The target was a PqqD family peptide modification chaperone from Cyanophyceae. Its binding site comprised several strands, their adjoining loops and neighbouring helices, and the binder was an antibody Fv.

Target sequence: MSVLKAAPAITVDSTVVCIGNQVSSSLEDGAVLLDLDSGVYYGLNSIGFYIWTLMKSPIRIGHLLSCLLEDYEVDPQVCEQEVLDLARSLASEGLIQVVTEACP

Starting antibody: VH: QVHLVQSGSELKKPGASVKVSCKASGYSFGYLNIKWVRQAPGQGLEWMGWIFALIGKTAYAQGFTGRFVFSLDTSVDTAFLEISSLKTEDTGIYYCATPPFPDLYIGGGDDTSKDVWGRGTLVTVSS VL: QSVLTQPPSASGTPGQSVNISCSGSSSNIGRYGVYWYQQLPGTAPKLLIYRNNQLLSGVPDRFSGSKSDTSASLAISGLRSEDEADYYCATADSGLKAFLFGGGTKLTVL

Folding the sequences together gives this model.
């Protein structure tokens, strides 16, 4: 039933994965991420970098939230909003994409 | 505050070489990702490529892969652009910039992108 | 013959709004964040907008950016004489593996 189409809105039901050609370098409180195709680089705090590494394999946002809530003492509603905001920001920079499953 | 100080104007003949410097100051982490941009007289901006010392990578846009060499001396926080075998079409203003640095955060206030440009170095190649 | 196509000029009167378009393709605007730069006469470029619609700190909120499919737009409301400048869109391109500037738009405030 799924049809490949232009970037759908990211929700907790979305599955995302990193795309493109990036390298990172760890800092004391996070990481610097460089997109080798654009030369644009990004700062991520420790939690943001952790999230980005989880997205190196396809992951549903809801599952990613569960991982974070097990590992960190955070308000679940704030965590959800912040993860969705981060995912939308990453997608808008072309660093991740939504994976659309094809109907079997 | 961070700023980039570029070397002064250069007047050269075809076939010569030029080396433009771009000194960073106020840089708290010493991480230099320098983008080079050319602007021919009366023309638009051309992205030339970048050098990022933290990861030891350099990239050149198509058309800049031969006579153009980026380098970095981290002991004095200075980036260099060297152009060999100068041609008259190399005439223009050469900018160094730190590219946008959009911070992507969880749980904190967003830091703003840093966008710092040198004032440009005019290179004139005339016979 | 820029890959990112902008009108060469635009104009408006003080207090009005103006839009500057930037047309690209699925390999650039359709995939990557769009950036907008302002270049005042005789000065270096200055970033206004990143990630399609995010204002850099210190940029007045009368500047805004948007993107739809493979096109982007910079809007300036409440136009002022100091907005007279060249404006460039910019983004990455996956096919060229490069960062690209549009051809630029000269904005005149009449």
């Amino acid at each position: 039933m799924s049809v490949l189409k232009a970037a759908p809105a990211i929700t907790v039901d979305s599955t995302v994965v990193c795309i493109g050609n990036q390298v990172s370098s760890s800092l004391e409180d996070g990481a610097v991420l460089l997109d080798l195709d654009s030369g644009v680089y990004y700062g991520l705090n420790s939690i943001g970098f952790y999230i980005w590494t989880l997205m190196k394999s396809p992951i549903r946002i809801g599952h990613l939230l569960s991982c974070l809530l097990e590992d960190y003492e955070v308000d679940p509603q704030v965590c959800e909003q912040e993860v969705l905001d981060l995912a939308r920001s990453l997608a808008s920079e072309g660093l991740i994409q939504v994976v659309t499953e094809a109907c079997p | 505050q961070v700023h980039l100080v570029q070397s002064g104007s250069e007047l050269k003949k075809p076939g010569a070489s030029v080396k433009v410097s771009c000194k960073a100051s106020g840089y708290s982490f010493g991480y230099l990702n320098i983008k080079w941009v050319r602007q021919a007289p009366g023309q638009g901006l051309e992205w030339m490529g970048w050098i990022f010392a933290l990861i030891g990578k350099t990239a050149y846009a198509q058309g800049f892969t031969g006579r153009f060499v980026f380098s970095l001396d981290t002991s004095v926080d200075t980036a260099f652009l060297e152009i060999s075998s100068l041609k008259t079409e190399d005439t223009g203003i050469y900018y160094c910039a730190t590219p946008p640095f959009p911070d992507l955060y969880i749980g904190g206030g967003d830091d703003t992108s840093k966008d710092v440009w040198g004032r440009g170095t005019l290179v004139t190649v005339s016979s | 013959q820029s890959v990112l196509t902008q009108p060469p000029s635009a104009s408006g009167t003080p207090g009005q709004s103006v839009n500057i378009s930037c047309s690209g393709s699925s390999s650039n605007i359709g995939r990557y964040g769009v950036y907008w730069y302002q270049q005042l006469p005789g000065t270096a470029p200055k970033l206004l907008i990143y990630r399609n619609n995010q204002l850099l700190s210190g940029v007045p909120d009368r500047f805004s950016g948007s993107k739809s499919d493979t096109s982007a737009s910079l809007a300036i409301s409440g136009l002022r004489s100091e907005d007279e400048a060249d404006y460039y869109c910019a983004t990455a391109d996956s096919g060229l593996k490069a960062f690209l500037f549009g051809g630029g738009t000269k904005l005149t405030v009449l």

All structures and outcomes described here came from computation, not from measurement. The prefixes H: and L: mark heavy- and light-chain residues, numbered sequentially along each chain, and unprefixed residues belong to the target. Each mutant was made from, and compared with, the best design so far, called the parent sequence.

## Mutant 1

Set against the starting antibody, the variant with H:I55F, H:P102V, H:Y105N and H:K114R was predicted to bind better, and it became the parent sequence. Proline lacks a backbone NH, and its replacement, H:V102, formed backbone hydrogen bonds with Y41 and G43, plausibly fastening CDR-H3 to that strand. H:F55 added S24 and S25 to isoleucine's contacts with V23 and L34, while H:N105 hydrogen-bonded to the N45 backbone. H:R114 made no lasting contact.

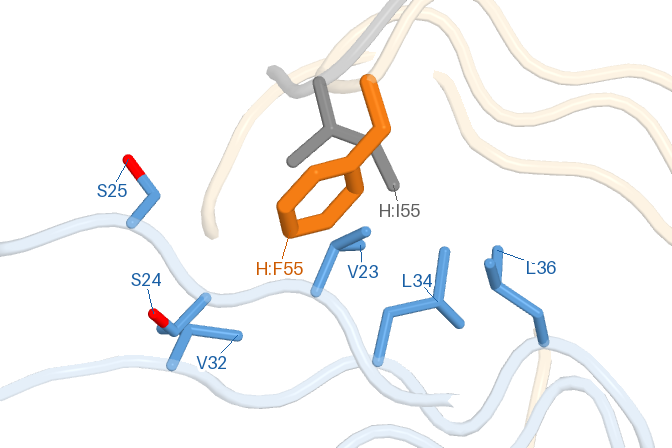
H:I55F near V23, S24, S25 and L34, with the old side chain gray, the new one orange and target residues blue. The close-ups each come from a single predicted structure, whose polar contacts are dashed; only those that persist from model to model count as bonds in the text.

## Mutant 2

With H:I106F, H:D110K and L:K97R, the modelled association improved, and all three were carried forward. Whereas H:I106 had no stable contact in the parent sequence, phenylalanine settled among the largely hydrophobic helix residues I47, I51, C79, E82, V83 and L86. H:K110 replaced an unengaged acid, forming a salt bridge with E93 and a hydrogen bond with S92. Either change could have contributed, while L:R97 found no steady partner.

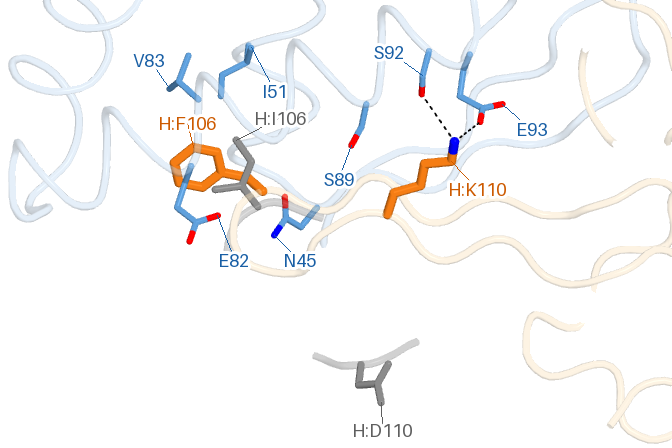
H:I106F and H:D110K with I51, E82, V83, S92 and E93.

## Mutant 3

According to the structural model, H:F52L with H:F101Y greatly decreased binding, so neither was kept. The smaller H:L52 retained L34 but lost G39, and H:Y101 lay against Y41 and G43 as phenylalanine had. The antibody shifted, and H:L54 lost S25 and V32, suggesting a looser fit of CDR-H2 against the strands.

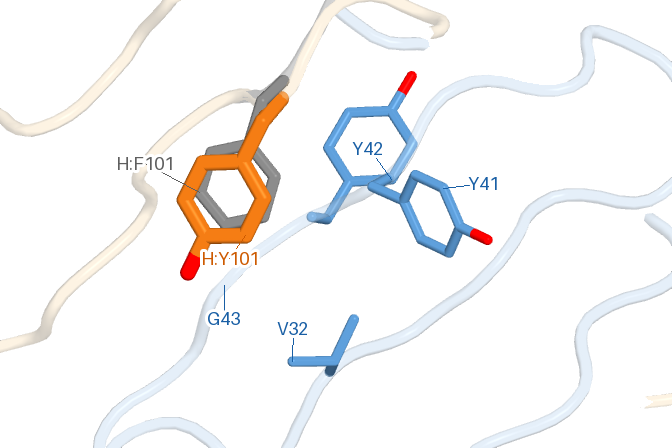
H:F101Y beside V32, Y41, Y42 and G43.

## Mutant 4

When H:F101D and H:V102G were applied, binding was expected to weaken sharply, and the parent sequence stood. H:G102 preserved the backbone hydrogen bonds but had no side chain to rest on Y42. H:D101 hydrogen-bonded to Y41, yet put a charge where an aromatic ring had been. Backbone pairing apparently needed the support of side-chain packing.

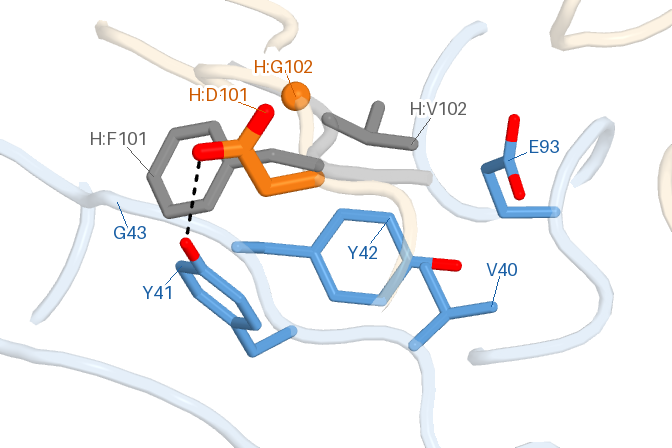
H:F101D and H:V102G along V40, Y41, Y42 and G43.

## Mutant 5

Predicted binding after H:V102M, H:F106Y and L:R51Q deteriorated, and the mutant was dropped. H:Y106 kept most of phenylalanine's contacts but lost L86, and its hydroxyl may have suited the nonpolar surroundings poorly. L:Q51 made hydrogen bonds to S89 and S92 but removed a positive charge beside E93, which the longer H:M102 now reached.

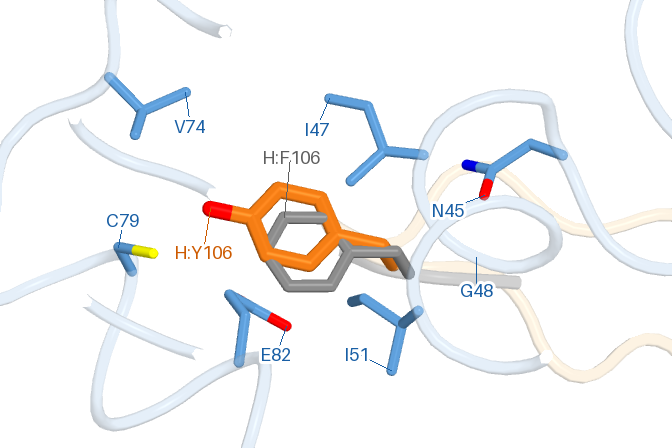
H:F106Y among I47, I51, C79 and E82.

## Mutant 6

For H:D103P, H:L104I, H:F106L and L:F99L, the prediction was a large setback, and none was retained. H:L106 lay against G43, L44 and N45 instead of the helices, a plausible source of the loss. H:I104 exchanged E93 for L44 and L90, while H:P103 and L:L99 only grazed the target.

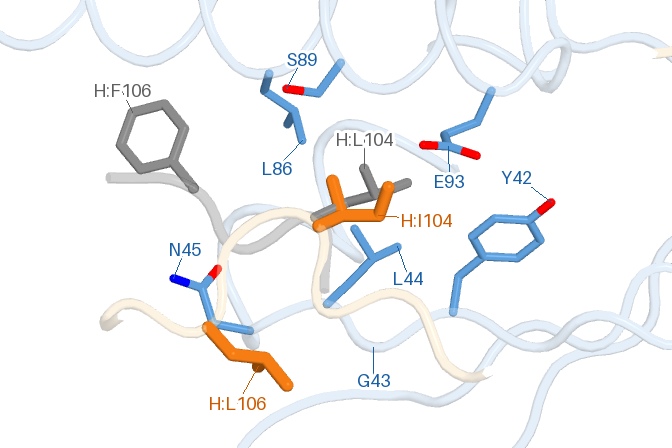
H:L104I and H:F106L near Y42, L44, N45 and L86.

## Mutant 7

Compared with the parent sequence, the variant with H:V102P, H:L104F, H:N105Y and L:R97K was computed to be far inferior and was discarded. Proline removed this position's backbone hydrogen bonds to Y41 and G43, and H:Y105 lost asparagine's bond to N45. H:F104 gained hydrophobic partners, including L86, L90 and L95, but in the shifted complex these apparently could not compensate.

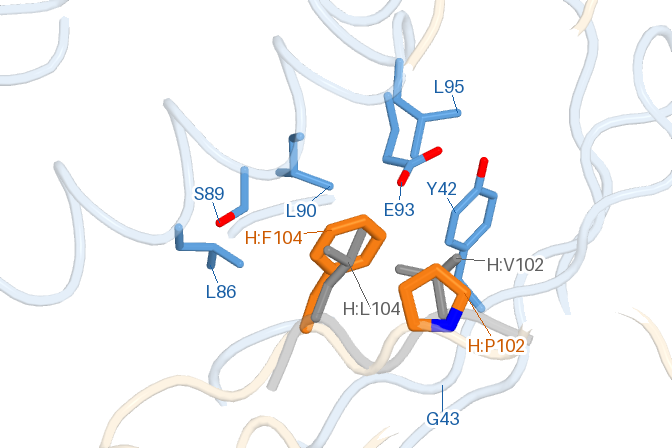
H:L104F and H:V102P with Y42, G43, L86, L90 and L95.

## Mutant 8

With H:Y31E and H:N33P, the modelled association deteriorated severely, leaving the parent sequence in place. H:Y31 had rested on L27, whereas glutamate, a poor match for leucine, made no lasting contact. H:P33 still touched Y41, although proline may have strained the CDR-H1 backbone.

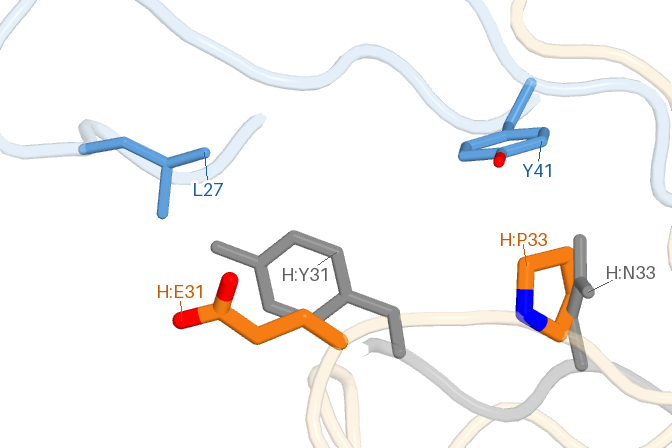
H:Y31E and H:N33P near L27 and Y41.

## Mutant 9

In the structural model, H:N33A, H:L104I and H:T112S together decreased binding, and the combination was rejected. H:A33 lost asparagine's contact with Y41, which may have been costly. H:I104 kept leucine's contacts and added L90, and H:S112, like threonine, did not engage the target.

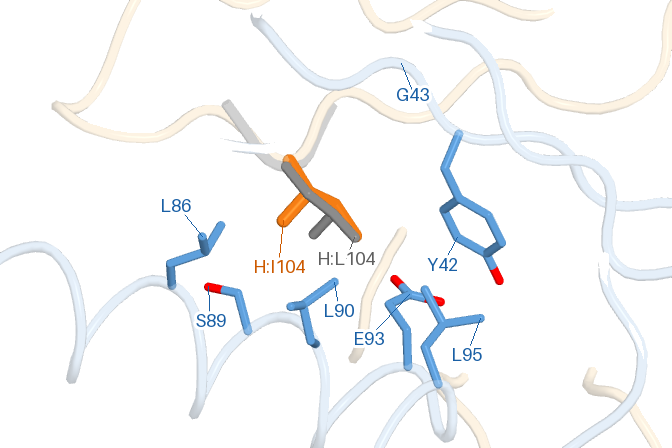
H:L104I beside Y42, G43, L90 and E93.

## Mutant 10

Once H:L32Q, H:F106L and L:Y35F were applied, binding was expected to weaken greatly, so the parent sequence remained. H:L106 merely brushed N45 and E82, giving up phenylalanine's helix packing and backbone hydrogen bond. The other two positions had made only marginal contact, which again pointed to the missing ring as the likely cause.

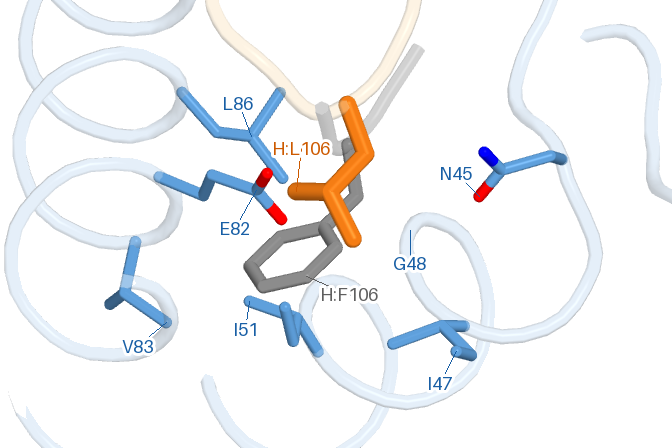
H:F106L with N45, I47, I51, E82 and V83.

## Mutant 11

Predicted binding after H:D103Q and L:Y32R improved, giving a new parent sequence. Where aspartate had scarcely reached G43, H:Q103 hydrogen-bonded to its backbone. L:R32 replaced tyrosine's packing against D37 with salt bridges to D35 and D37. Both mutations made the antibody more positive, which probably suited this acidic site.

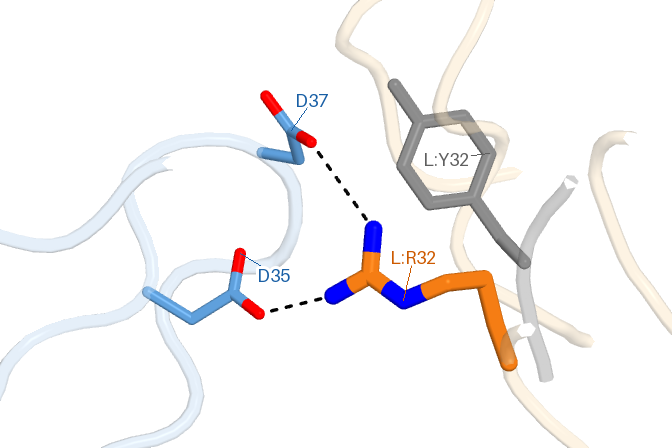
L:Y32R beside D35 and D37.

## Mutant 12

For H:V102Q with L:R97H, the prediction was a neutral change, and the parent sequence was kept. H:Q102 held on to Y42 and G43 but lost the backbone bond to Y41. L:H97 hydrogen-bonded to D37 instead of N21, and H:K110 gained a salt bridge with E82. Gains and losses may have cancelled.

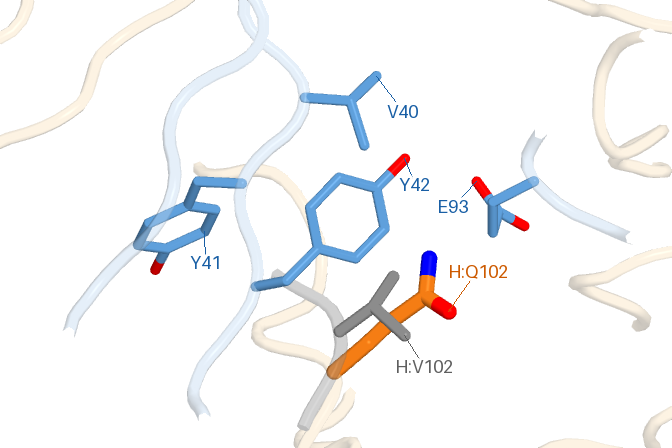
H:V102Q near V40, Y41, Y42 and E93.

## Mutant 13

Set against the parent sequence, the variant with H:Y31Q, H:F55V, L:S26N and L:A92L showed inferior predicted binding and was set aside. H:F55 had covered V23, S24, S25, V32 and L34, but valine reached only V23. H:Q31 traded L27 for Y41. The lost packing seemingly outweighed the contacts of L:L92 with D37 and S38, while L:N26 stayed outside the interface.

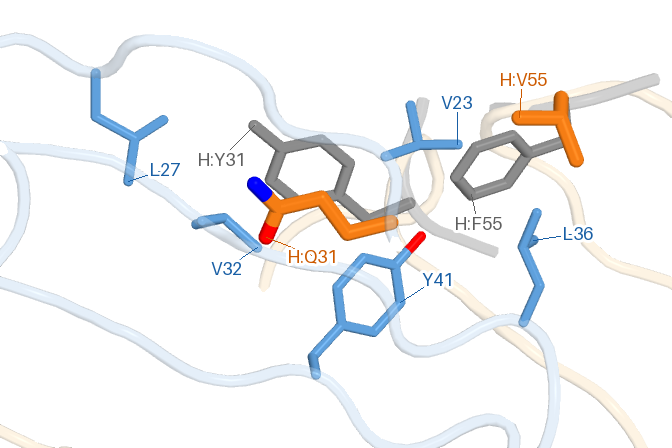
H:F55V and H:Y31Q near V23, L27, V32 and Y41, with the old binder superimposed on the new pose.

## Mutant 14

With H:Y31L, H:V102D and H:N105P, the modelled association deteriorated sharply, and none was adopted. H:D102 kept its backbone bonds but brought a negative charge close to E93, probably causing repulsion. H:P105 touched D85 and L86 instead of hydrogen-bonding to N45, and H:L31 lost tyrosine's contact with L27.

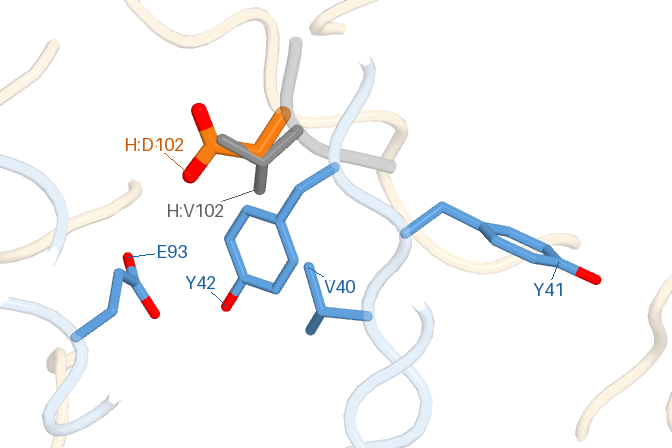
H:V102D beside Y41, Y42 and E93.

## Mutant 15

According to the model, H:K57V, H:A59L, H:V102F and H:N105S decreased binding, so the parent sequence stood. The shorter H:S105 lost the hydrogen bond to N45, and H:V57 gave up most of lysine's contact with V23 and L36. The salt bridge between H:K110 and E93 also disappeared. New packing of H:L59 against L36 and H:F102 against V40 apparently fell short of replacing these.

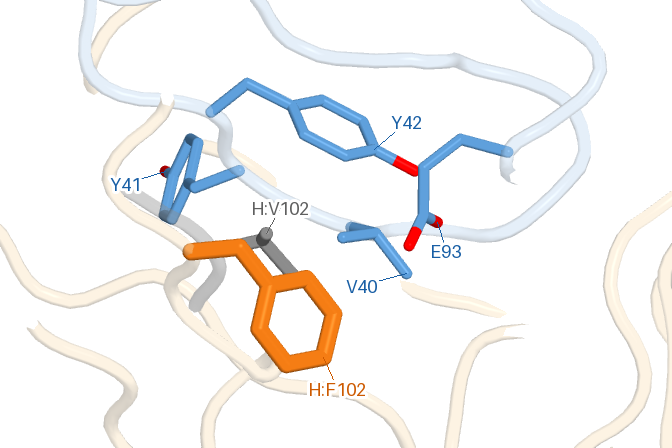
H:V102F with V40, Y41, Y42 and E93.

## Mutant 16

When H:P99A and H:L104I were applied, binding was expected to strengthen, and both were kept. H:I104 retained Y42 and G43 while exchanging E93 for L44 and L90, better partners for a hydrocarbon side chain. H:A99 had less contact with Y41 than proline, but neighbouring H:P100 gained a backbone hydrogen bond to it, perhaps because the loop was freer. H:L104I had also appeared in two poorer mutants, so its own contribution remained unresolved.

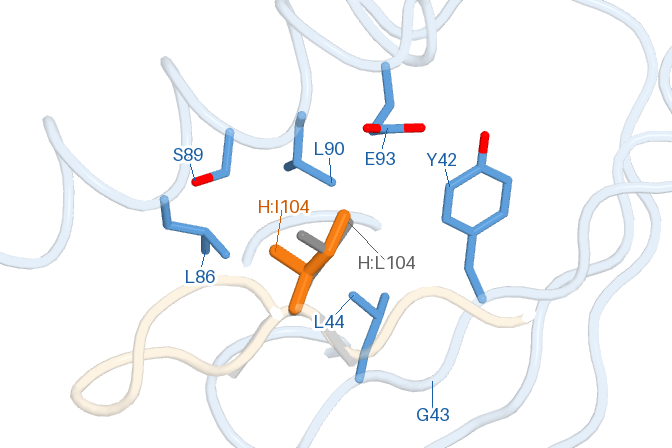
H:L104I among Y42, L44, L90 and E93.

## What the target wanted from a binder

Mutant 16 was the best design overall, predicted to bind far better than the starting antibody, with a confidently modelled interface.

Final sequence: VH: QVHLVQSGSELKKPGASVKVSCKASGYSFGYLNIKWVRQAPGQGLEWMGWIFALFGKTAYAQGFTGRFVFSLDTSVDTAFLEISSLKTEDTGIYYCATAPFVQINFGGGKDTSRDVWGRGTLVTVSS VL: QSVLTQPPSASGTPGQSVNISCSGSSSNIGRRGVYWYQQLPGTAPKLLIYRNNQLLSGVPDRFSGSKSDTSASLAISGLRSEDEADYYCATADSGLRAFLFGGGTKLTVL

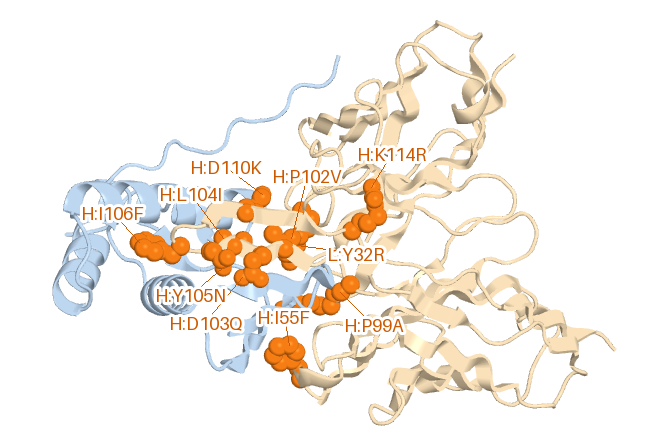
The whole final complex, with the target pale blue, the binder pale orange and side chains that differ from the start as orange spheres.

The predictions favored a CDR-H3 that paired its backbone with the target from Y41 to N45. Along this stretch they favored an aromatic ring at H:F101, an uncharged residue with a backbone NH at H:V102, neutral amides at H:Q103 and H:N105, and an aliphatic side chain at H:I104. Aromatic residues covered the flanking hydrophobic surfaces: H:F106 on the helices, H:F55 on the strands and H:Y31 on L27. Positive charges met the acids, with H:K110 at E93 and L:R32 at D37.

The predictions disfavored proline, glycine or aspartate in place of H:V102, smaller residues in place of the aromatics, and loss of the hydrogen bond from H:N105. Even tyrosine in place of H:F101 or H:F106 accompanied weaker predicted binding. Because every mutant combined mutations, these preferences were inferences from contacts and recurring patterns, not isolated effects.